The target is dihydrolipoamide dehydrogenase from Flavobacteriaceae, possibly a single domain of it.

Target sequence: MKNILLFLALSTTVLFTSCEGDPGPPGLDGSALLGQVFETTVNFQYNSDTNNFSSSYIAFPFTVYESDVVLMYRYEGQADIGGGQTADVWSPLPQNIFYNNGDILQYIFTNTFVDVQMLIEGNFDLSTLNDPTVTNNQIFRVAVVPAEFAKTNPSMKQVLEMMQVDSSQIEKIEL

Starting minibinder: KKKIRRKRNYQFNFSFLKRGPDGELYKVTLVIPFVKYVDEDDDPDELKKFTKEFFDEMKELQKKFNELFQ

Predicted complex (target, then binder):
Amino acid sequence: MKNILLFLALSTTVLFTSCEGDPGPPGLDGSALLGQVFETTVNFQYNSDTNNFSSSYIAFPFTVYESDVVLMYRYEGQADIGGGQTADVWSPLPQNIFYNNGDILQYIFTNTFVDVQMLIEGNFDLSTLNDPTVTNNQIFRVAVVPAEFAKTNPSMKQVLEMMQVDSSQIEKIEL
Amino acid sequence: KKKIRRKRNYQFNFSFLKRGPDGELYKVTLVIPFVKYVDEDDDPDELKKFTKEFFDEMKELQKKFNELFQ
């Protein structure tokens, strides 16, 4: 674990210098990644053996290559953007929830090139987590993109723009 | 069959307030991705221990940064 702290210190300098919604994704001009995004709603189940929550395994509804990168976003509702308008909020995974007592939850995902699984992990006994706003009806979008595009740390909007897909066109997978 | 390793995508995040030279408070958030590869043979007890240690180290780092960047 001491090596994790040293690695974190070195990595933070790099993260601070790479801020900023610079224009458009690199290198994929004239190509579209049609159908490489899906949306699903998860009701998480507690696992006592591992002290975490998990979704089922979810197979990709499209072909994925081992060199592809999986990106995932969690819906957090709508935010006011002025002028009487709202916008959907999508937060990239991994996503932390910090409690005042030092308890930490993290939404993460695991993947292979054939499926994904969402997890909730933390530093406390998660069987004591009794909050359906965390575990129930959680909406995720899963995108599979080339590694060079993933390096840009794209927002959900940037992913859809790169794929030339309207949010209404996103395939929804029922679990 | 080829053994397929699952990629777990964790993140270290911590935040602190720092007063700038203009007297305003700024929230600084440090985001560090961390990837762990796991497979079906991994001991669930070792995974549970790893998870607790990982987030406890994040908590300790957050506390240390709060002390350094009042």

Every structure and every verdict on binding here comes from computation, and none has been measured.

## Trial 1: Thr51Arg and Glu57Asp

In the binder's helix, Thr51 hydrogen-bonds to target Glu121, and Glu57 rests against target Met1. Is any binding penalty predicted from Thr51Arg with Glu57Asp?

None; the prediction is a bonus, and this variant becomes the incumbent. Arg51 forms a salt bridge with Glu121 and reaches the backbone of target Thr50, while Asp57 has no lasting contact. Charge pairing is a plausible reason, though the two changes share the credit.

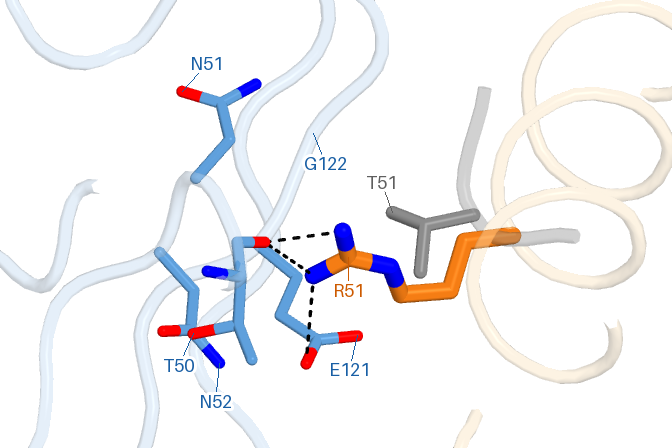
Thr51Arg near target Thr50 and Glu121, with the old side chain gray, the new one orange and target residues blue. These views use one predicted model apiece and draw its polar contacts as dashes; the description keeps to bonds found in a majority of the models.

## Trial 2: Arg6Ser and Phe34Leu

Arg6, on the binder's first strand, touches target Tyr57 and Thr110 through Thr112 and forms a salt bridge with Asp115. Phe34, on the second strand, has no lasting contact. After Arg6Ser and Phe34Leu, is the binder expected to bind worse than the incumbent?

Yes, far worse, and no reliable pose emerges. Serine lacks arginine's reach and charge, although the leucine might also disturb the binder's fold.

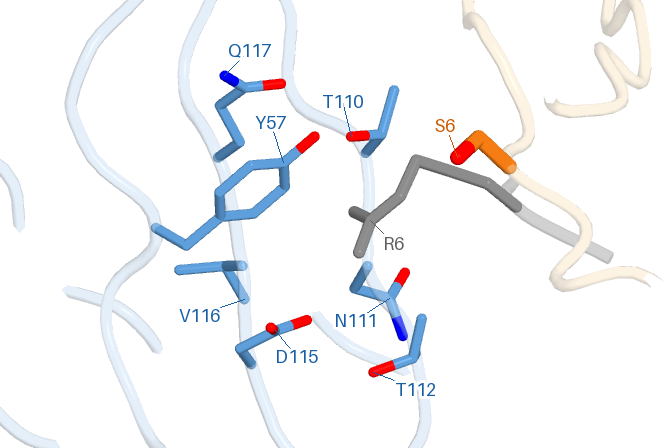
Arg6Ser beside target Tyr57, Thr110 and Asp115.

## Trial 3: Tyr10Trp

Tyr10, on the binder's first strand, lies against target Ile108 and hydrogen-bonds to Glu121. If the Tyr10Trp variant were built, would it be expected to beat the incumbent?

Probably not; it falls far short and cannot be placed confidently on the target. Tryptophan lacks the hydroxyl and may be too bulky here.

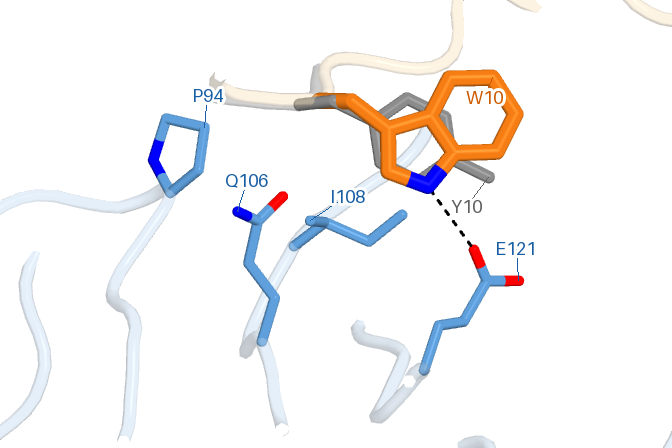
Tyr10Trp beside target Ile108 and Glu121.

## Trial 4: Asn13Ser

Further along that strand, binder Asn13 hydrogen-bonds to target Asn96. Is Asn13Ser neutral for predicted binding?

No, it is beneficial and is carried forward. Serine keeps the bond to Asn96. A shorter polar side chain may fit more easily, but the contacts do not explain the gain.

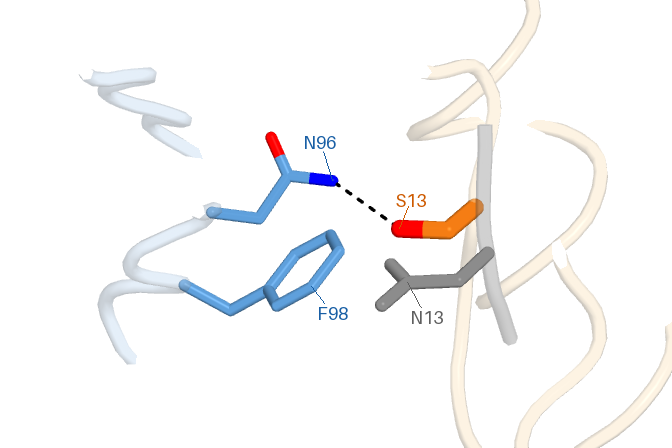
Asn13Ser near target Asn96 and Phe98.

## Trial 5: Phe55His and Leu61Ala

In the binder's helix, Phe55 covers target Ile104, Gln106 and Glu121 through Asn123, while Leu61 grazes target Leu8. Are Phe55His and Leu61Ala bad news for predicted binding?

Yes, very bad news. His55 loses Ile104 and Glu121, Ala61 touches target Ile4, and binder Ile32 leaves target Leu8. Both changes remove hydrophobic surface, so either could be responsible.

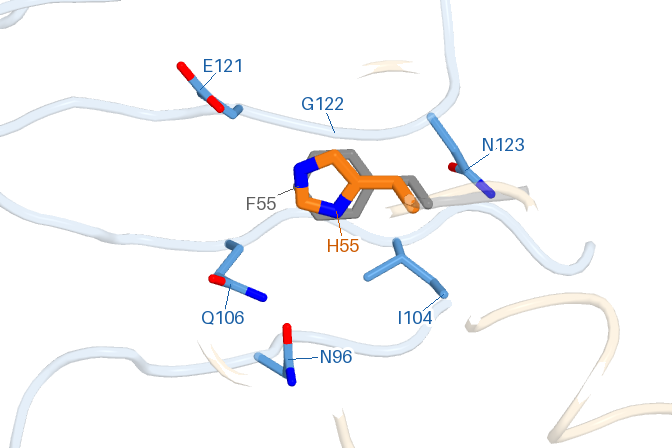
Phe55His among target Ile104, Gln106, Glu121 and Asn123.

## Trial 6: Arg5Lys

Arg5, in the loop before the binder's first strand, only brushes target Asn111 and Thr112. Does Arg5Lys carry a predicted binding penalty?

Yes, it does. Lys5 keeps the charge but brushes only Thr112. Binder Phe12, Ile32 and Met58 also lose contacts, though why so mild a change would reach them is unclear.

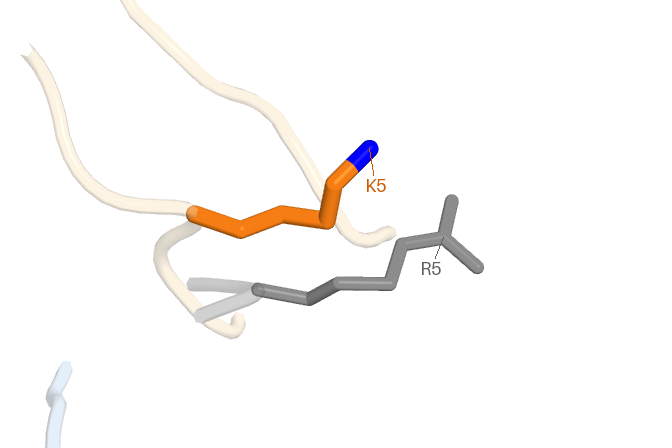
Arg5Lys, with no target residue close enough to be drawn.

## Trial 7: Phe54Tyr

Phe54, in the binder's helix, makes a glancing contact with target Gln106. Is the modelled binding worse after Phe54Tyr?

No, it is about the same, and the incumbent stays. Tyr54 hydrogen-bonds to Gln106, but binder Gln11 trades its bond with Gln106 for one with Asn96, and binder Tyr10 loses target Glu121. Gains and losses may cancel.

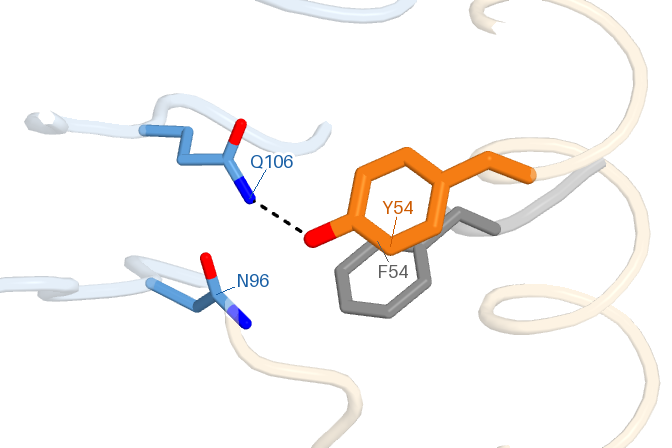
Phe54Tyr near target Asn96 and Gln106.

## Trial 8: Ile4Lys and Tyr10Leu

The binder's loop residue Ile4 sits against target Thr112 and Phe113, and its Tyr10 meets target Ile108 and Glu121. Would a variant with Ile4Lys and Tyr10Leu be expected to outdo the incumbent?

Probably not; it falls far behind, with no dependable pose. Lysine puts charge into a hydrophobic contact, and leucine lacks tyrosine's ring and hydroxyl. Either could account for the loss.

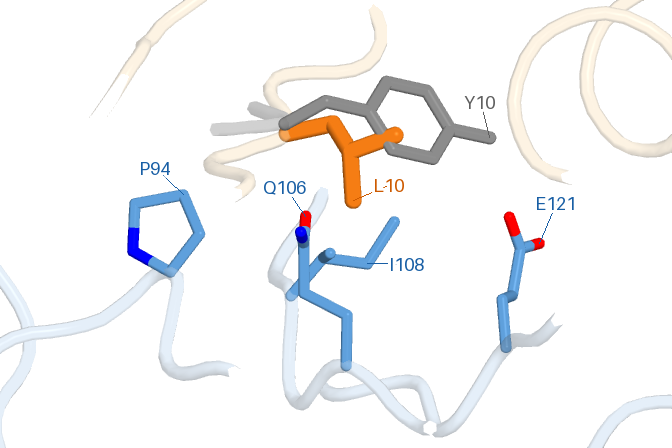
Tyr10Leu, laid onto the earlier design's pose, beside target Ile108 and Glu121.

## Trial 9: Asn9Glu

Asn9, on the binder's first strand, pairs backbone to backbone with target Phe109, and makes further hydrogen bonds to that backbone and to Asn111. Is Asn9Glu neutral as far as computed binding goes?

No, it is severely detrimental. The pose shifts, Glu9 merely skims target Pro94, Ile108 and Phe109, and binder Lys7 loses its backbone pairing with Asn111. Asparagine's amide both donates and accepts hydrogen bonds, whereas charged glutamate only accepts, which probably unsettles the strand pairing.

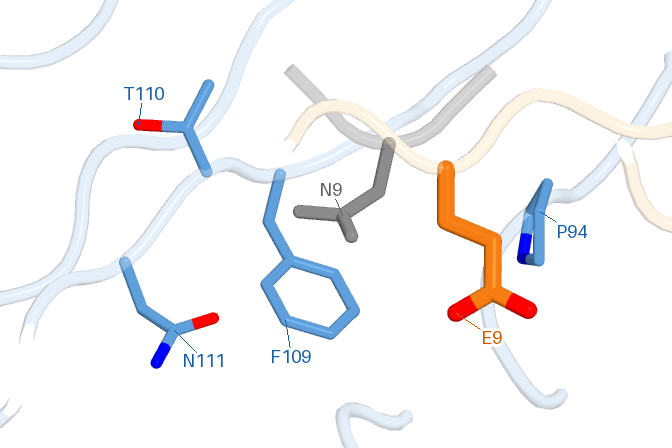
Asn9Glu beside target Pro94, Phe109 and Asn111.

## Trial 10: Phe55His

Binder Phe55 spans target Ile104, Gln106 and Glu121 through Asn123. Does Phe55His on its own spell trouble for predicted binding?

Yes, serious trouble. Histidine keeps the other neighbors but again loses Ile104, suggesting that this patch needs a larger, less polar ring. This change alone could explain the loss in trial 5.

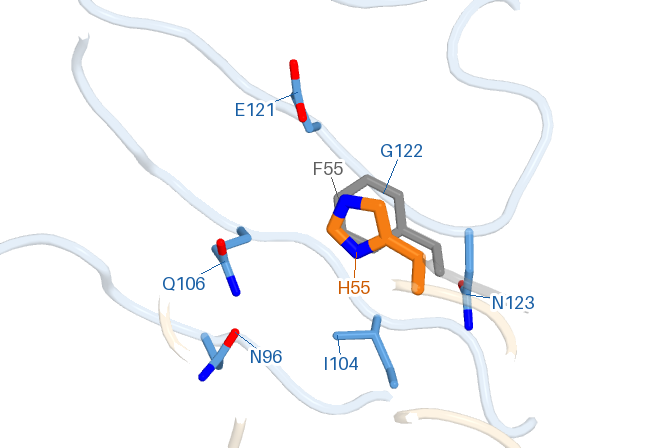
Phe55His among target Ile104, Gln106, Gly122 and Asn123.

## Trial 11: Ser13Ala

Ser13, on the binder's first strand, hydrogen-bonds to target Asn96. Is a binding penalty expected from Ser13Ala?

Yes, a large one. The pose moves, leaving Ala13 against target Pro94 with a backbone bond to Gln106. Serine and asparagine both offer Asn96 a polar side chain, which may help hold the strand in position; alanine cannot.

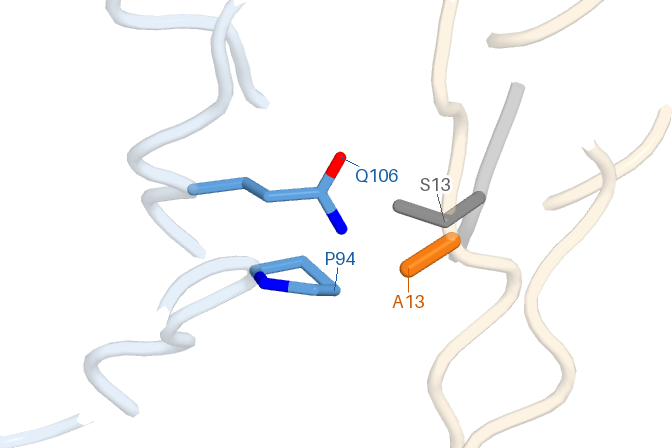
Ser13Ala, with the old binder laid onto the new pose, near target Pro94 and Gln106.

## Trial 12: Asn9Met

Binder Asn9 pairs with target Phe109 and adds hydrogen bonds to its backbone and to Asn111. After Asn9Met, is the binder predicted to bind worse than the incumbent?

Yes, though the drop is smaller than with glutamate. Met9 keeps the backbone pairing and the packing on Phe109 but loses the additional hydrogen bonds. Both replacements point to the value of the amide.

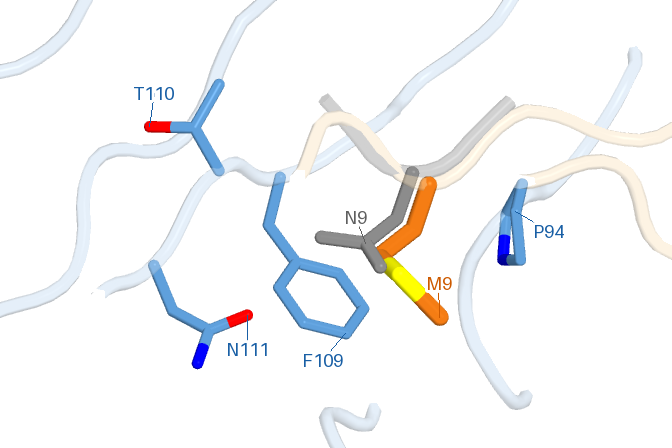
Asn9Met beside target Phe109, Thr110 and Asn111.

## Trial 13: Lys59Leu

Lys59, in the binder's helix, leans on target Gly102. If built, would the Lys59Leu variant be expected to beat the incumbent?

Probably not; it falls far short and finds no convincing pose. A branched hydrophobic side chain may suit this loop-side spot poorly, but so modest a contact does not explain the size of the loss.

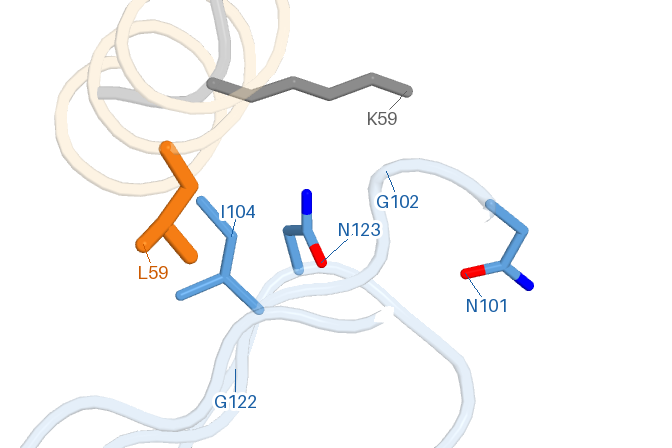
Lys59Leu, laid onto the earlier design's pose, near target Asn101 and Gly102.

## Trial 14: Ser13Asn and Arg51Thr

Binder Ser13 bonds to target Asn96, and binder Arg51 engages target Glu121 and the Thr50 backbone. Is restoring the starting residues with Ser13Asn and Arg51Thr neutral for modelled binding?

No, it is strongly detrimental. Asn13 and Thr51 still hydrogen-bond to Asn96 and Glu121 respectively, but the salt bridge and the bond to Thr50 disappear and the pose shifts. Ser13 and Arg51 appear valuable as a pair, though their shares cannot be separated here.

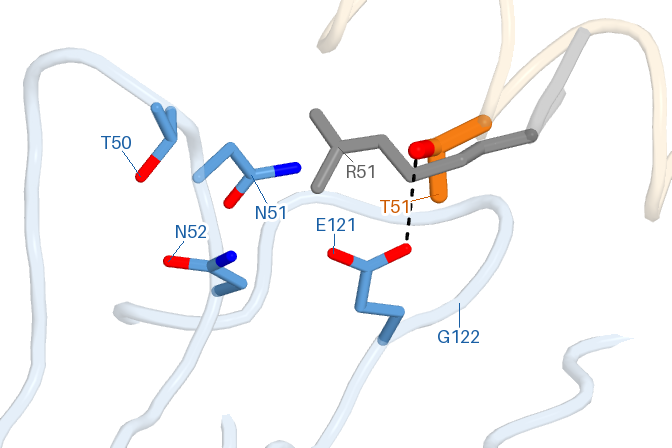
Arg51Thr near target Thr50, Asn51 and Glu121.

## Trial 15: Phe65Val

Phe65, late in the binder's helix, just grazes target Leu8. Is Phe65Val bad news for predicted binding?

No, it is good news, and the variant becomes the incumbent. Val65 makes no lasting contact, while binder Met58 gains target Phe98 and binder Phe12 leaves target Ile4. The cause is uncertain, since those same shifts accompanied a loss in trial 12.

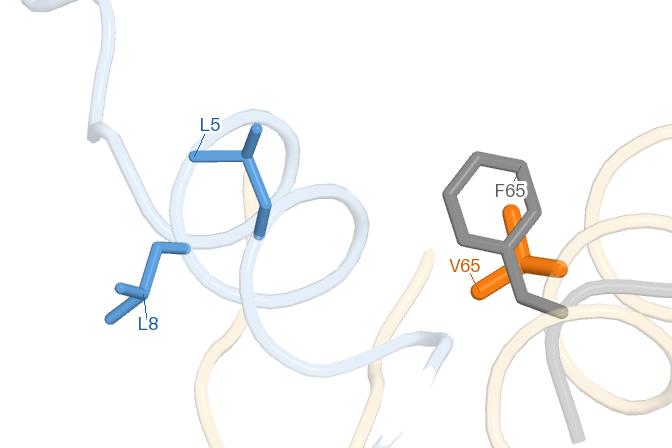
Phe65Val near target Leu5 and Leu8.

## Trial 16: Phe69Gln

Phe69, at the end of the binder's helix, has no persistent contact with the target. Is any binding penalty computed for Phe69Gln?

None, and no bonus either, so the incumbent stays. Gln69 is equally unengaged, as expected of a position outside the interface.

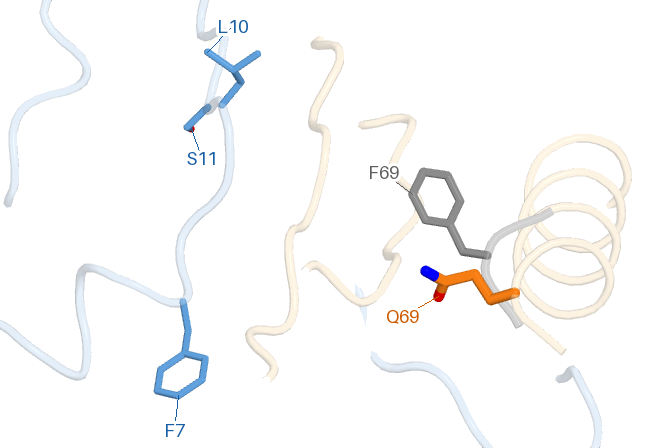
Phe69Gln near target Phe7, Leu10 and Ser11.

## Trial 17: Arg8Val

Arg8, on the binder's first strand, lies against target Thr110 and forms a salt bridge with Glu121. Is the binder expected to bind worse after Arg8Val?

Yes, much worse. Val8 keeps Thr110 but cannot form the salt bridge. The pose shifts, binder Tyr10 loses Glu121, and binder Asn9 loses Asn111. Valine generally suits strands, but here a long, positive side chain seems to matter more.

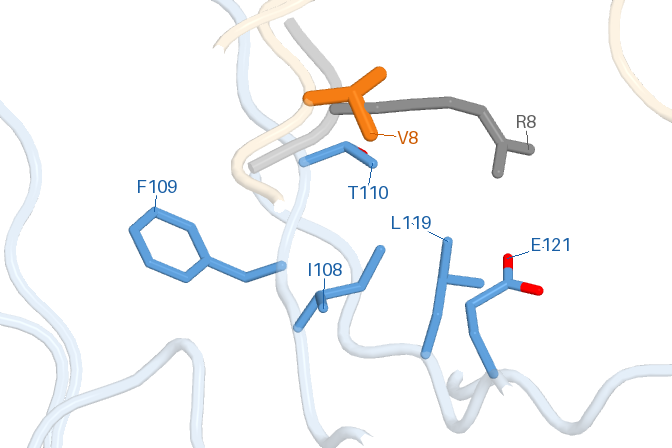
Arg8Val beside target Thr110, Leu119 and Glu121.

## What the predictions favor

The best design comes from trial 15 and carries Asn13Ser, Thr51Arg, Glu57Asp and Phe65Val. Its predicted binding is far better than the starting design's, with a confidently modelled interface.

Final minibinder: KKKIRRKRNYQFSFSFLKRGPDGELYKVTLVIPFVKYVDEDDDPDELKKFRKEFFDDMKELQKKVNELFQ

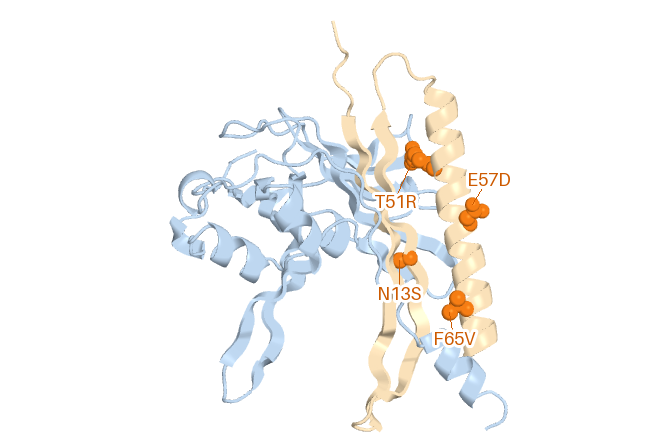
The whole final complex, with the target pale blue, the binder pale orange and the side chains that differ from the start as orange spheres.

The predictions favor a binder strand that pairs with target Phe109 and Asn111 through the backbones of its residues 9 and 7. That strand does best with asparagine at 9, tyrosine at 10 against target Ile108, and a small polar serine at 13 for target Asn96.

The target's acidic residues call for long, positive partners: binder Arg8 and Arg51 for Glu121, and binder Arg6 for Asp115. The evidence is cleanest for Arg8, since the other two were only changed in pairs.

On the binder's helix, the models favor phenylalanine at 55 over target Ile104, with Met58 packed alongside and lysine at 59. Position 54 tolerates tyrosine, 65 does better with valine than phenylalanine, and 69 accepts glutamine.

The predictions argue against shortening the salt-bridging arginines, replacing the amide at 9, or putting tryptophan at 10, alanine at 13, histidine at 55 or leucine at 59. Even trading arginine for lysine at position 5 has a predicted cost.